# Designing a minibinder against a Sellimonas MntA antitoxin

This site posed a problem of mixed chemistry. One of its helices exposed leucine and isoleucine side chains among charged neighbours, and beside it lay an acidic patch, a stretch of strand and polar loops. A binder had to cover the greasy parts while replacing the water it displaced from the polar ones.

The target was the MntA family adenylyltransferase antitoxin of a Sellimonas type VII toxin-antitoxin system, possibly just one domain of it. All structures and binding outcomes here came from computational prediction, not from measurement.

Target sequence: MCYTIDEIREKIEDTAQKYQIQQIILFGSYAKGTATEESDIDFVVHYGENCRGLKCIEFQLGLEDVLGKEVDVVNIKQVPHYLTRDILKEGLILYDVDRTRDEIDRRNHQVLQRYTEVTRAV

Starting binder, 82 residues: SAELALLKRVFALLGRKVERLAKKRGKTVEEIEAEIAKDNAKHVAEVEADPDGVDYDKFKTQEEMVAVMYLVARAELARALQ

In the starting model, the binder's first helix lay along the target's I57, E58, Q60 and L61, with arginines reaching the target's E64, D65 and E70. A binder loop met the target around R52 and K77, and the third helix touched the target's L54 and the strand around V74. Each variant was built on the best design so far, called the template, and compared with it. All mutations are in the binder.

## R16H/M69P

R16, in the first helix, formed salt bridges with the target's E64 and E70. M69, in the third, rested on the target's G53 and L54. For this binder, R16H/M69P was predicted to hinder binding severely, so the starting design remained the template.

H16 had no steady partner, P69 only grazed the target's L54, and the binder's R20 lost its salt bridge. Histidine is shorter than arginine and mostly uncharged, while proline disrupts a helix, so either could have been responsible.

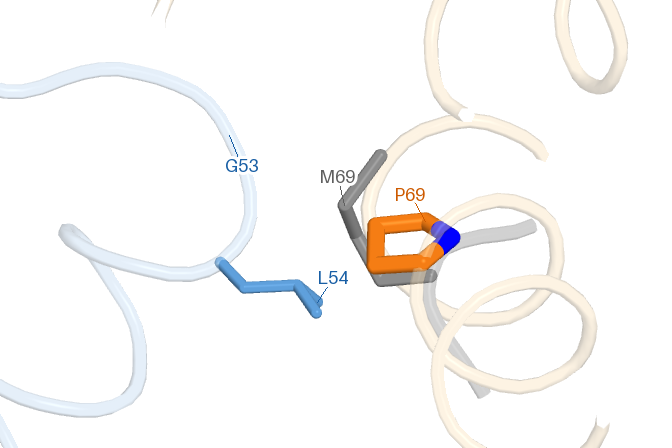
M69P beside the target's G53 and L54, with the old side chain in gray, the new one in orange and target residues in blue. Here and below, any dashes link polar atoms that lie close in one sampled model; the description keeps to bonds found in a majority of the models.

## M69L/R79E

M69 again started against the target's G53 and L54, while R79, further along the third helix, had no steady target contact. The predicted effect of M69L/R79E on binding, judged against the template, was an improvement. This variant became the template.

L69 kept both contacts and also reached the target's I57, and the binder's D52 and Y56 gained contacts with the target's R52. A branched, helix-friendly leucine plausibly fitted this hydrophobic patch better. E79 stayed off the interface, although its charge reversal may have contributed.

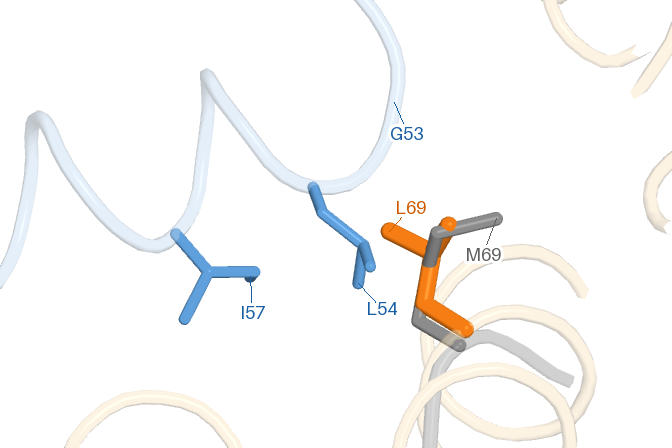
M69L with the target's G53, L54 and I57.

## L13T/R16E/Q62M/E76Y

L13 sat against the target's I57, Q60 and L61, next to the salt bridges of R16. In the third helix, Q62 hydrogen-bonded to the target's V73 backbone and touched V74, while E76 brushed the target's L54. The predicted call on this set was greatly reduced binding.

T13 touched only the target's I57, and E16 found no partner, as expected of an acid facing acids. M62 met the target's V74 and Q78 but lost the hydrogen bond, and Y76 leaned on the target's L54. The losses along the first helix probably outweighed these additions.

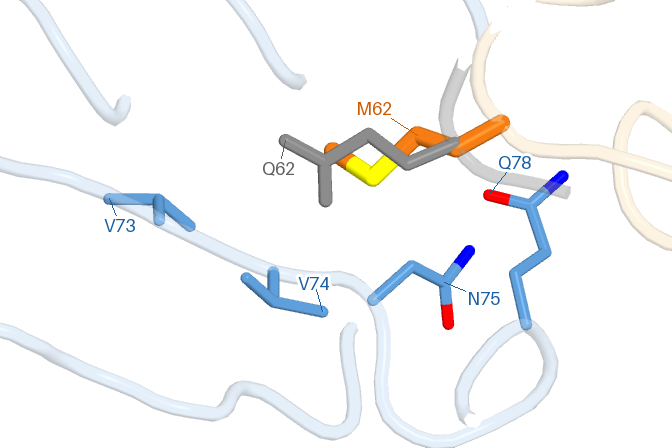
Q62M with the target's V73, V74, N75 and Q78.

## L6M/R9E

Early in the first helix, L6 touched the target's E58, and R9 lay across the target's L61 to pair with D65. For the L6M/R9E variant, modelled binding deteriorated sharply.

M6 and E9 both kept their packing contacts, but the salt bridge disappeared. Placing a carboxylate near the target's D65 was the likelier cause, though the two mutations were not tested separately.

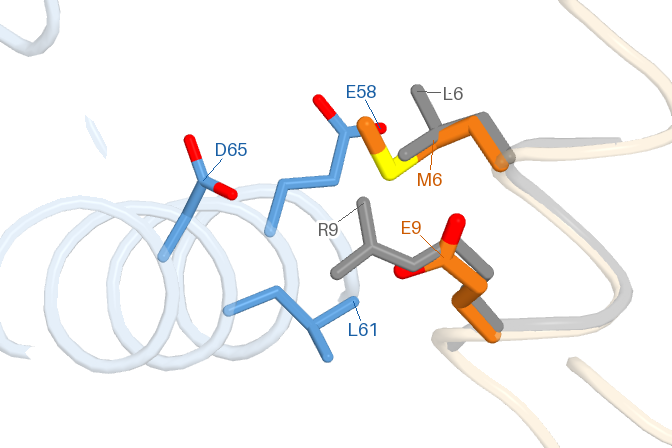
R9E and L6M with the target's E58, L61 and D65.

## K17M/I36A/Y56P/Q62N

K17 hydrogen-bonded to the target's Q60, and I36, in the second helix, had no steady target contact. The loop residue Y56 lay on the target's R52 and G53, while Q62 engaged the target's V73 and V74. For this binder, the combination was predicted to help binding, and all four mutations entered the template.

P56 nestled against the target's Y47, R52 and C56, and both P56 and N62 made backbone hydrogen bonds with the target's Q78. The binder's P51 gained packing and a backbone hydrogen bond with the target's L54. M17 only skimmed the surface, and A36 stayed clear. Proline may have stiffened the loop in a useful shape, but no single mutation could be credited.

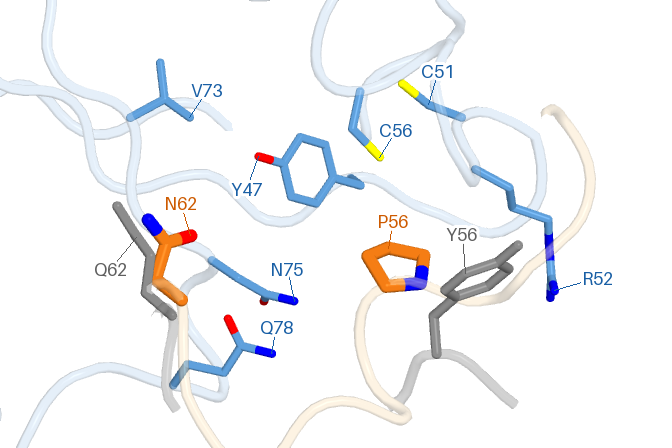
Y56P and Q62N with the target's Y47, C51, R52, C56, V73, N75 and Q78.

## L13R/G53P/F59L/A73L

L13 covered the target's I57, Q60 and L61. The binder's G53 and F59 made backbone hydrogen bonds with the target's R52 and Q78 respectively, and A73 lightly touched the target's L54. The predicted effect of these mutations on binding was a large reduction.

The complex could not be modelled reliably, so contacts offered no explanation. On general grounds, proline in place of glycine removes a backbone NH and restricts the loop, while arginine brings charge to a largely greasy spot.

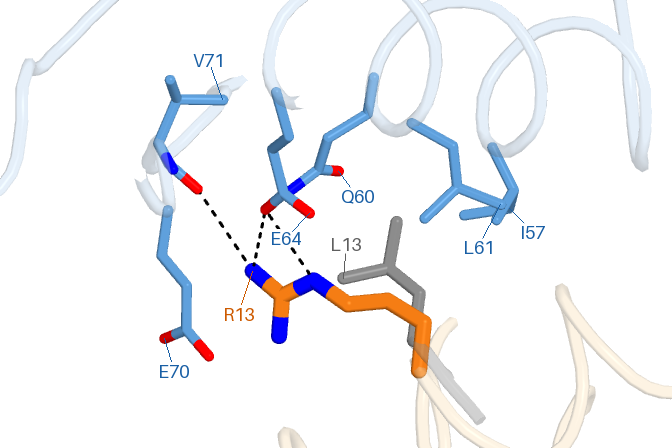
L13R with the target's I57, Q60, L61, E64, E70 and V71.

## L13R/D57T

Here the mutation at L13 was paired with one at the loop's D57, which hydrogen-bonded to the target's N75 and formed a salt bridge with K77. The predicted call on L13R/D57T was reduced binding.

R13 still touched the target's I57 and L61, paired with E64 and E70, and hydrogen-bonded to the V71 backbone. However, the binder's R16 lost its bridge to the target's E64, and T57 merely touched the target's K77. The new arginine seemingly competed with R16 while the loop gave up its polar bonds.

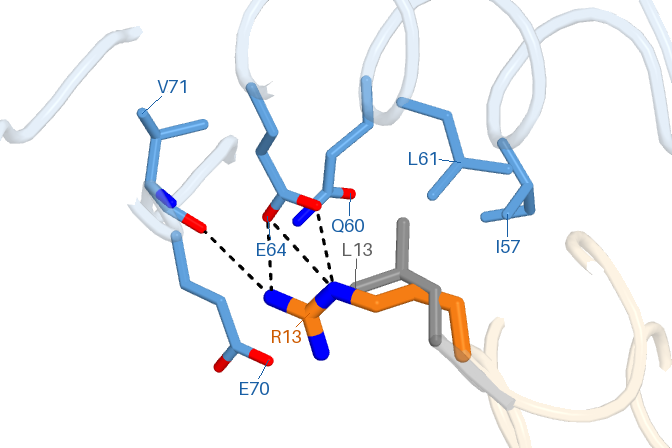
L13R shown against the target's I57, Q60, L61, E64, E70 and V71.

## E19K/N62H

E19, in the first helix, had no steady target contact, and N62 made a backbone hydrogen bond with the target's Q78. For the E19K/N62H variant, predicted binding persisted essentially unchanged, and the template was kept.

K19 also stayed off the target. H62 preserved the Q78 bond, added one to the target's V73 backbone and touched V74. Histidine appeared to be an acceptable substitute, though its extra contacts brought no evident gain.

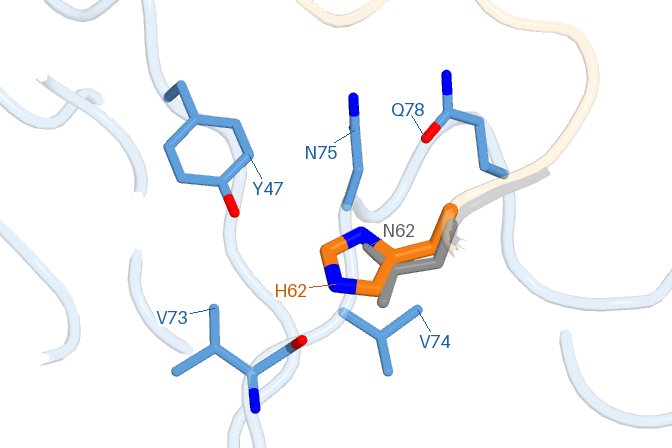
N62H with the target's Y47, V73, V74, N75 and Q78.

## L13F/D55N/P56F/N62E

L13 occupied its patch on the target helix, D55 touched the target's R52, and P56 sat among the target's Y47, R52 and C56. Both P56 and N62 bonded to the target's Q78. For this binder, the set was predicted to hinder binding strongly.

F13 kept the leucine's contacts, but N55 drew away from the target's R52. F56 touched the target's Y47, C56 and N75, and neither it nor E62 retained the Q78 bond. The binder's D57 also lost its bond to the target's N75, suggesting that the loop had been unseated.

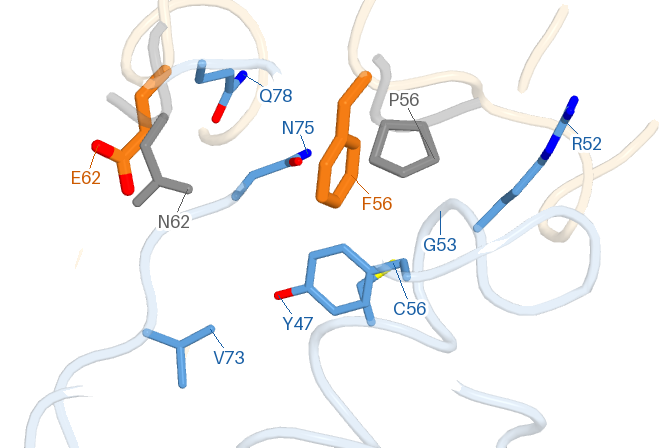
P56F and N62E with the target's Y47, R52, G53, C56, V73, N75 and Q78.

## V10Y/R20K/P51D/F59R

In the first helix, V10 touched the target's I57 and E58, and R20 paired with the target's D40, E70 and D72. The loop's P51 and F59 held the target's L54 and Q78 respectively. Judged against the template, the predicted effect on binding was a steep reduction.

No trustworthy placement of the binder emerged, leaving the cause open. A bulky tyrosine between helices, or an aspartate beside the target's L54, could each have been costly.

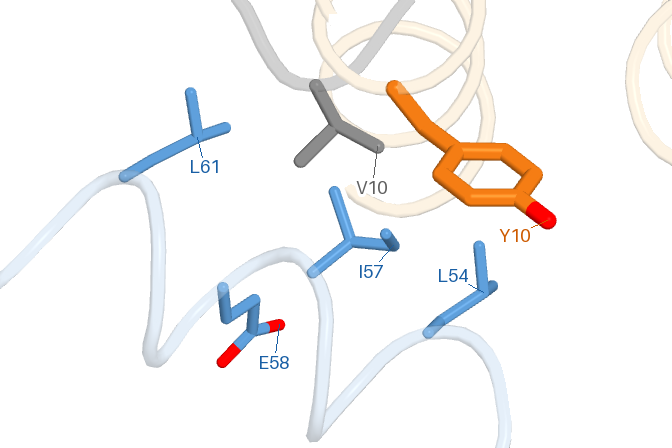
V10Y with the target's L54, I57, E58 and L61.

## V10K/R20Y

This variant changed only V10, against the target's I57 and E58, and R20, at the acidic patch. The predicted call was little or no change in binding, and the template stayed.

K10 kept the valine's contacts and reached the target's L61, presumably using the hydrocarbon part of its side chain. Y20 made no steady contact. The salt bridges of R20 were therefore either dispensable or offset by other changes, such as a new hydrogen bond from the binder's D52 to the target's K55 backbone.

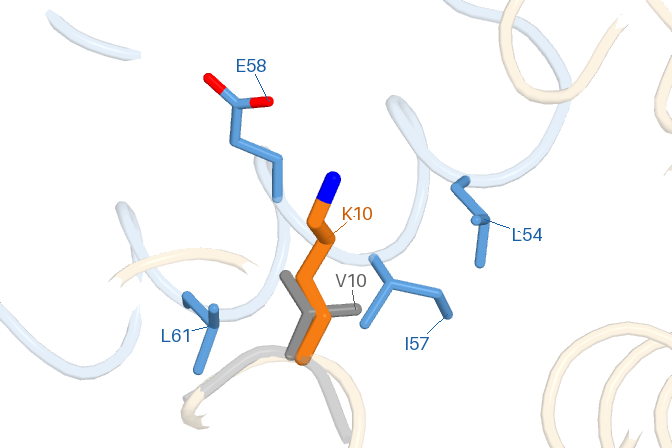
V10K with the target's L54, I57, E58 and L61.

## P51Y/D52E/D55E/N62V

P51, D52 and D55 touched the target's L54, K55 and R52 respectively, with D52 also close to the like-charged E58 of the target. N62 bonded to the target's Q78. For this variant, predicted binding deteriorated badly.

The binder's position was too uncertain to interpret. Replacing proline and lengthening both aspartates may have disturbed the loop's shape, and valine is a poor helix former.

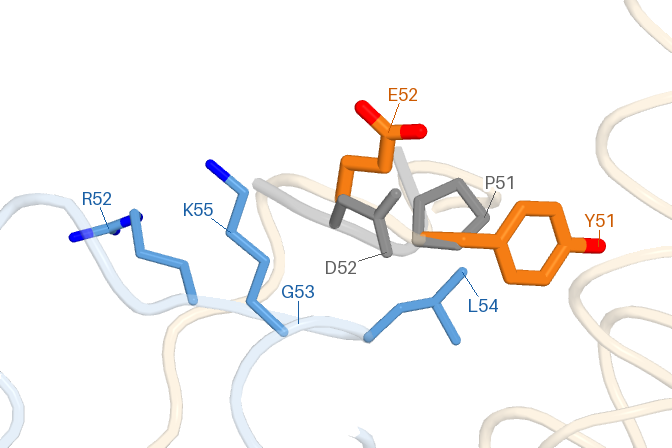
P51Y and D52E with the target's R52, G53, L54 and K55.

## L13F/D57S

L13 lay on the target's I57, Q60 and L61, and D57 engaged the target's N75 and K77. For this binder, L13F/D57S was predicted to hinder binding markedly.

F13 spread onto the target's E64, while the binder's R16 lost its salt bridges to E64 and E70. S57 kept the hydrogen bond to the target's N75 but could not form the K77 salt bridge. The ring may have crowded out R16, compounding the loss of charge in the loop.

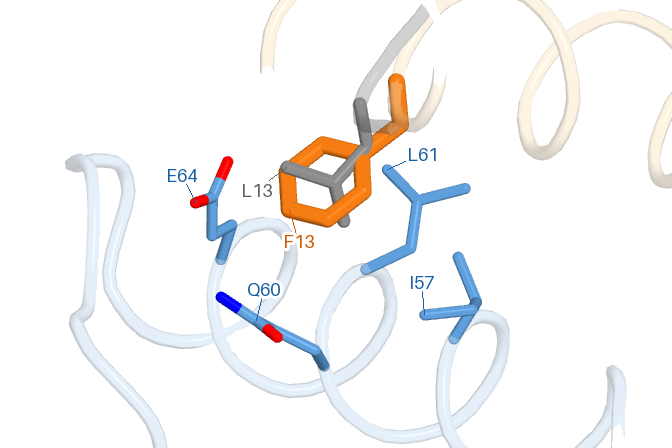
L13F with the target's I57, Q60, L61 and E64.

## L6D/R9K/M17P/K60R

L6 touched the target's E58, and R9 engaged the target's L61 and D65. M17 grazed the target's I57 and Q60, as the loop's K60 did the target's Q78. The predicted effect on binding, relative to the template, was a large reduction.

No dependable complex was obtained. Proline within the first helix and an aspartate facing the target's E58 were more obvious suspects than the two charge-preserving swaps.

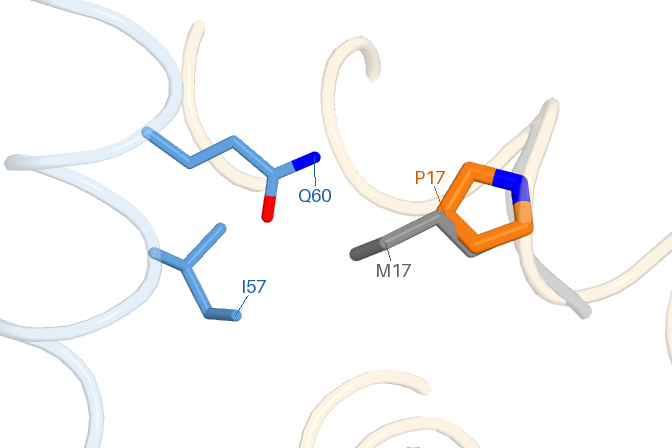
M17P with the target's I57 and Q60, the variant being laid onto the earlier design's pose.

## M17I/D52M

M17 made only glancing contact with the target's I57 and Q60. D52 touched the target's K55 and lay near the negative charge of E58. The predicted call on M17I/D52M was about the same binding, so neither was carried forward.

I17 just brushed the target's Q60, while M52 lay against the target's L54 and K55. Removing the apparent repulsion brought no clear benefit, perhaps because it was weak to begin with.

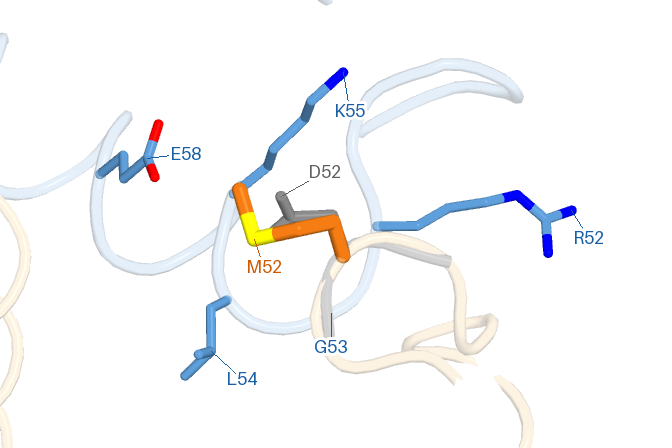
D52M with the target's R52, G53, L54, K55 and E58.

## L13N/P51I

L13 covered the target's I57, Q60 and L61, while P51 touched the target's L54 and shared a backbone hydrogen bond with it. For the L13N/P51I variant, modelled binding fell substantially.

N13 touched only the target's L61, and I51 kept its packing but lost the hydrogen bond. The binder's L6 and R9 lost their contacts, while V10 and M17 gained some. The first helix seemed to have shifted, plausibly because a small polar residue could not hold the leucine's place.

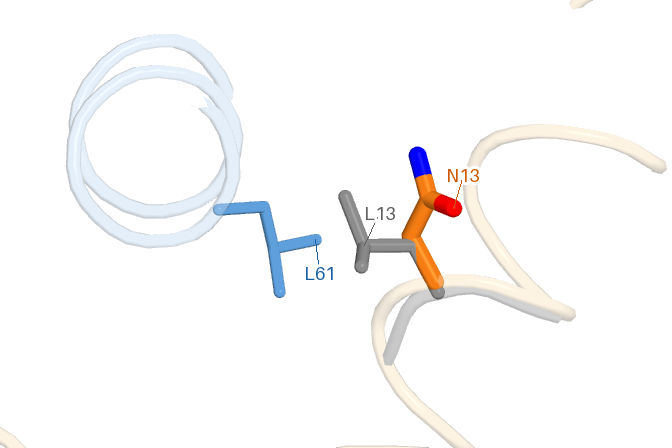
L13N with the target's L61, the old binder being laid onto the new pose.

## F59L/N62Q

F59 and N62 each made a backbone hydrogen bond with the target's Q78. For this binder, F59L/N62Q was predicted to hinder binding.

L59 had no steady contact, and Q62 bonded to the backbone of the target's V73 and N75 instead. Further away, the binder's P51 and D52 let go of the target's L54 and K55. These residues may have helped position the whole loop, an influence reaching beyond their own contacts.

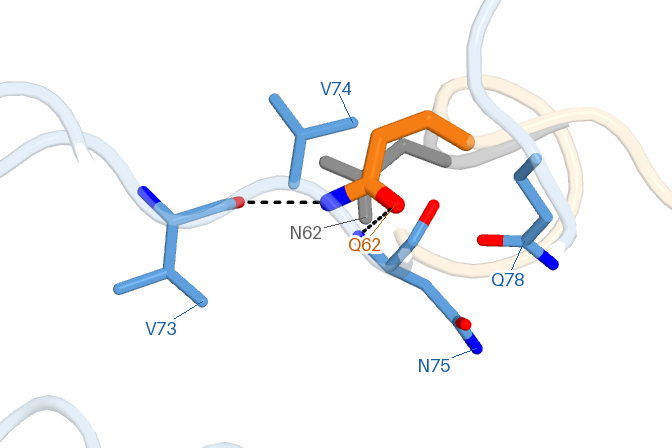
N62Q with the target's V73, V74, N75 and Q78.

## V10M/M17K

V10 rested on the target's I57 and E58, and M17 skimmed the target's I57 and Q60. The predicted effect of V10M/M17K on binding was roughly neutral, and the template was retained.

M10 kept the valine's contacts. K17 paired with the target's D72 and hydrogen-bonded to the V71 backbone, while the binder's L13 lost touch with the target's I57. Gains and losses may have balanced, and both positions again appeared fairly tolerant.

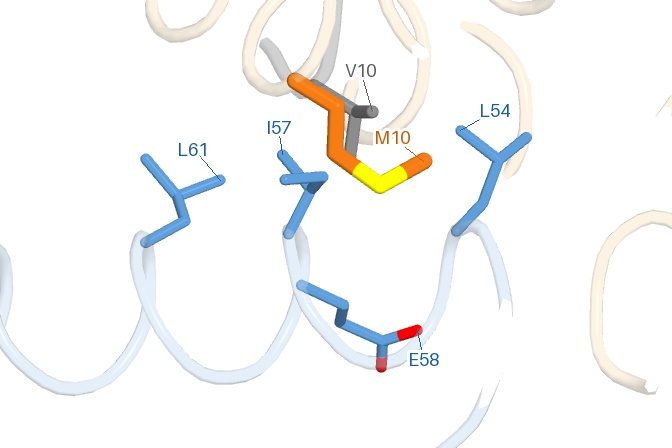
V10M with the target's L54, I57, E58 and L61.

## L6D/R20H/D57E/L69F

L6 touched the target's E58, R20 paired with the acidic patch, and D57 held the target's N75 and K77. L69 lay on the target's G53, L54 and I57. The predicted call on this combination was much weaker binding.

The model could not place the binder with confidence. Possible causes included repulsion between D6 and the target's E58, or a phenylalanine too large for the leucine's space.

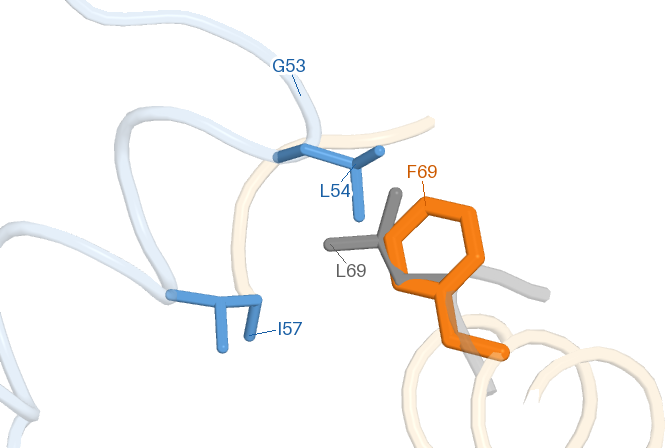
L69F with the target's G53, L54 and I57.

## The resulting design and what the target wants

The best design overall carried K17M/I36A/Y56P/Q62N/M69L/R79E. It was predicted to bind far better than the starting design, with a confidently modelled interface.

Final sequence: SAELALLKRVFALLGRMVERLAKKRGKTVEEIEAEAAKDNAKHVAEVEADPDGVDPDKFKTNEEMVAVLYLVARAELAEALQ

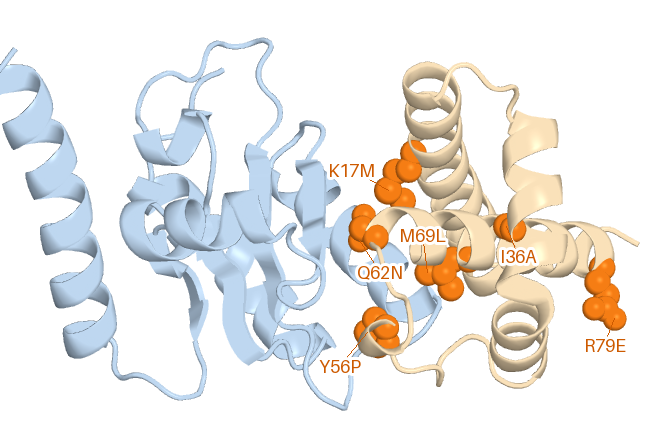
The whole final complex, with the target in pale blue, the binder in pale orange and side chains that differ from the start as orange spheres.

Because mutations always came in groups, the preferences at individual positions are inferences. The predictions favored leucine at binder positions 13 and 69, covering the target's L54, I57 and L61. Every variant that replaced L13 fared worse, whether the substitute was small and polar, charged or aromatic. They also favored R9 and R16 facing the target's D65, E64 and E70, and D57 facing the target's N75 and K77.

In the binder's loop, the predictions favored keeping P51, G53, P56 and F59, whose backbone hydrogen bonds engaged the target's R52, L54 and Q78. Asparagine or histidine at binder position 62 preserved a further bond to Q78. There was more freedom at binder positions 10 (valine, lysine or methionine), 17 (methionine, isoleucine or lysine), 19, 20 and 52.

The predictions argued against acids at binder positions 6, 9 and 16, prolines within the contacting helices, and aromatic rings in place of the leucines or loop prolines. Overall, they favored moderate-sized hydrophobic side chains flanked by complementary charges, with the loop's backbone bonds left intact.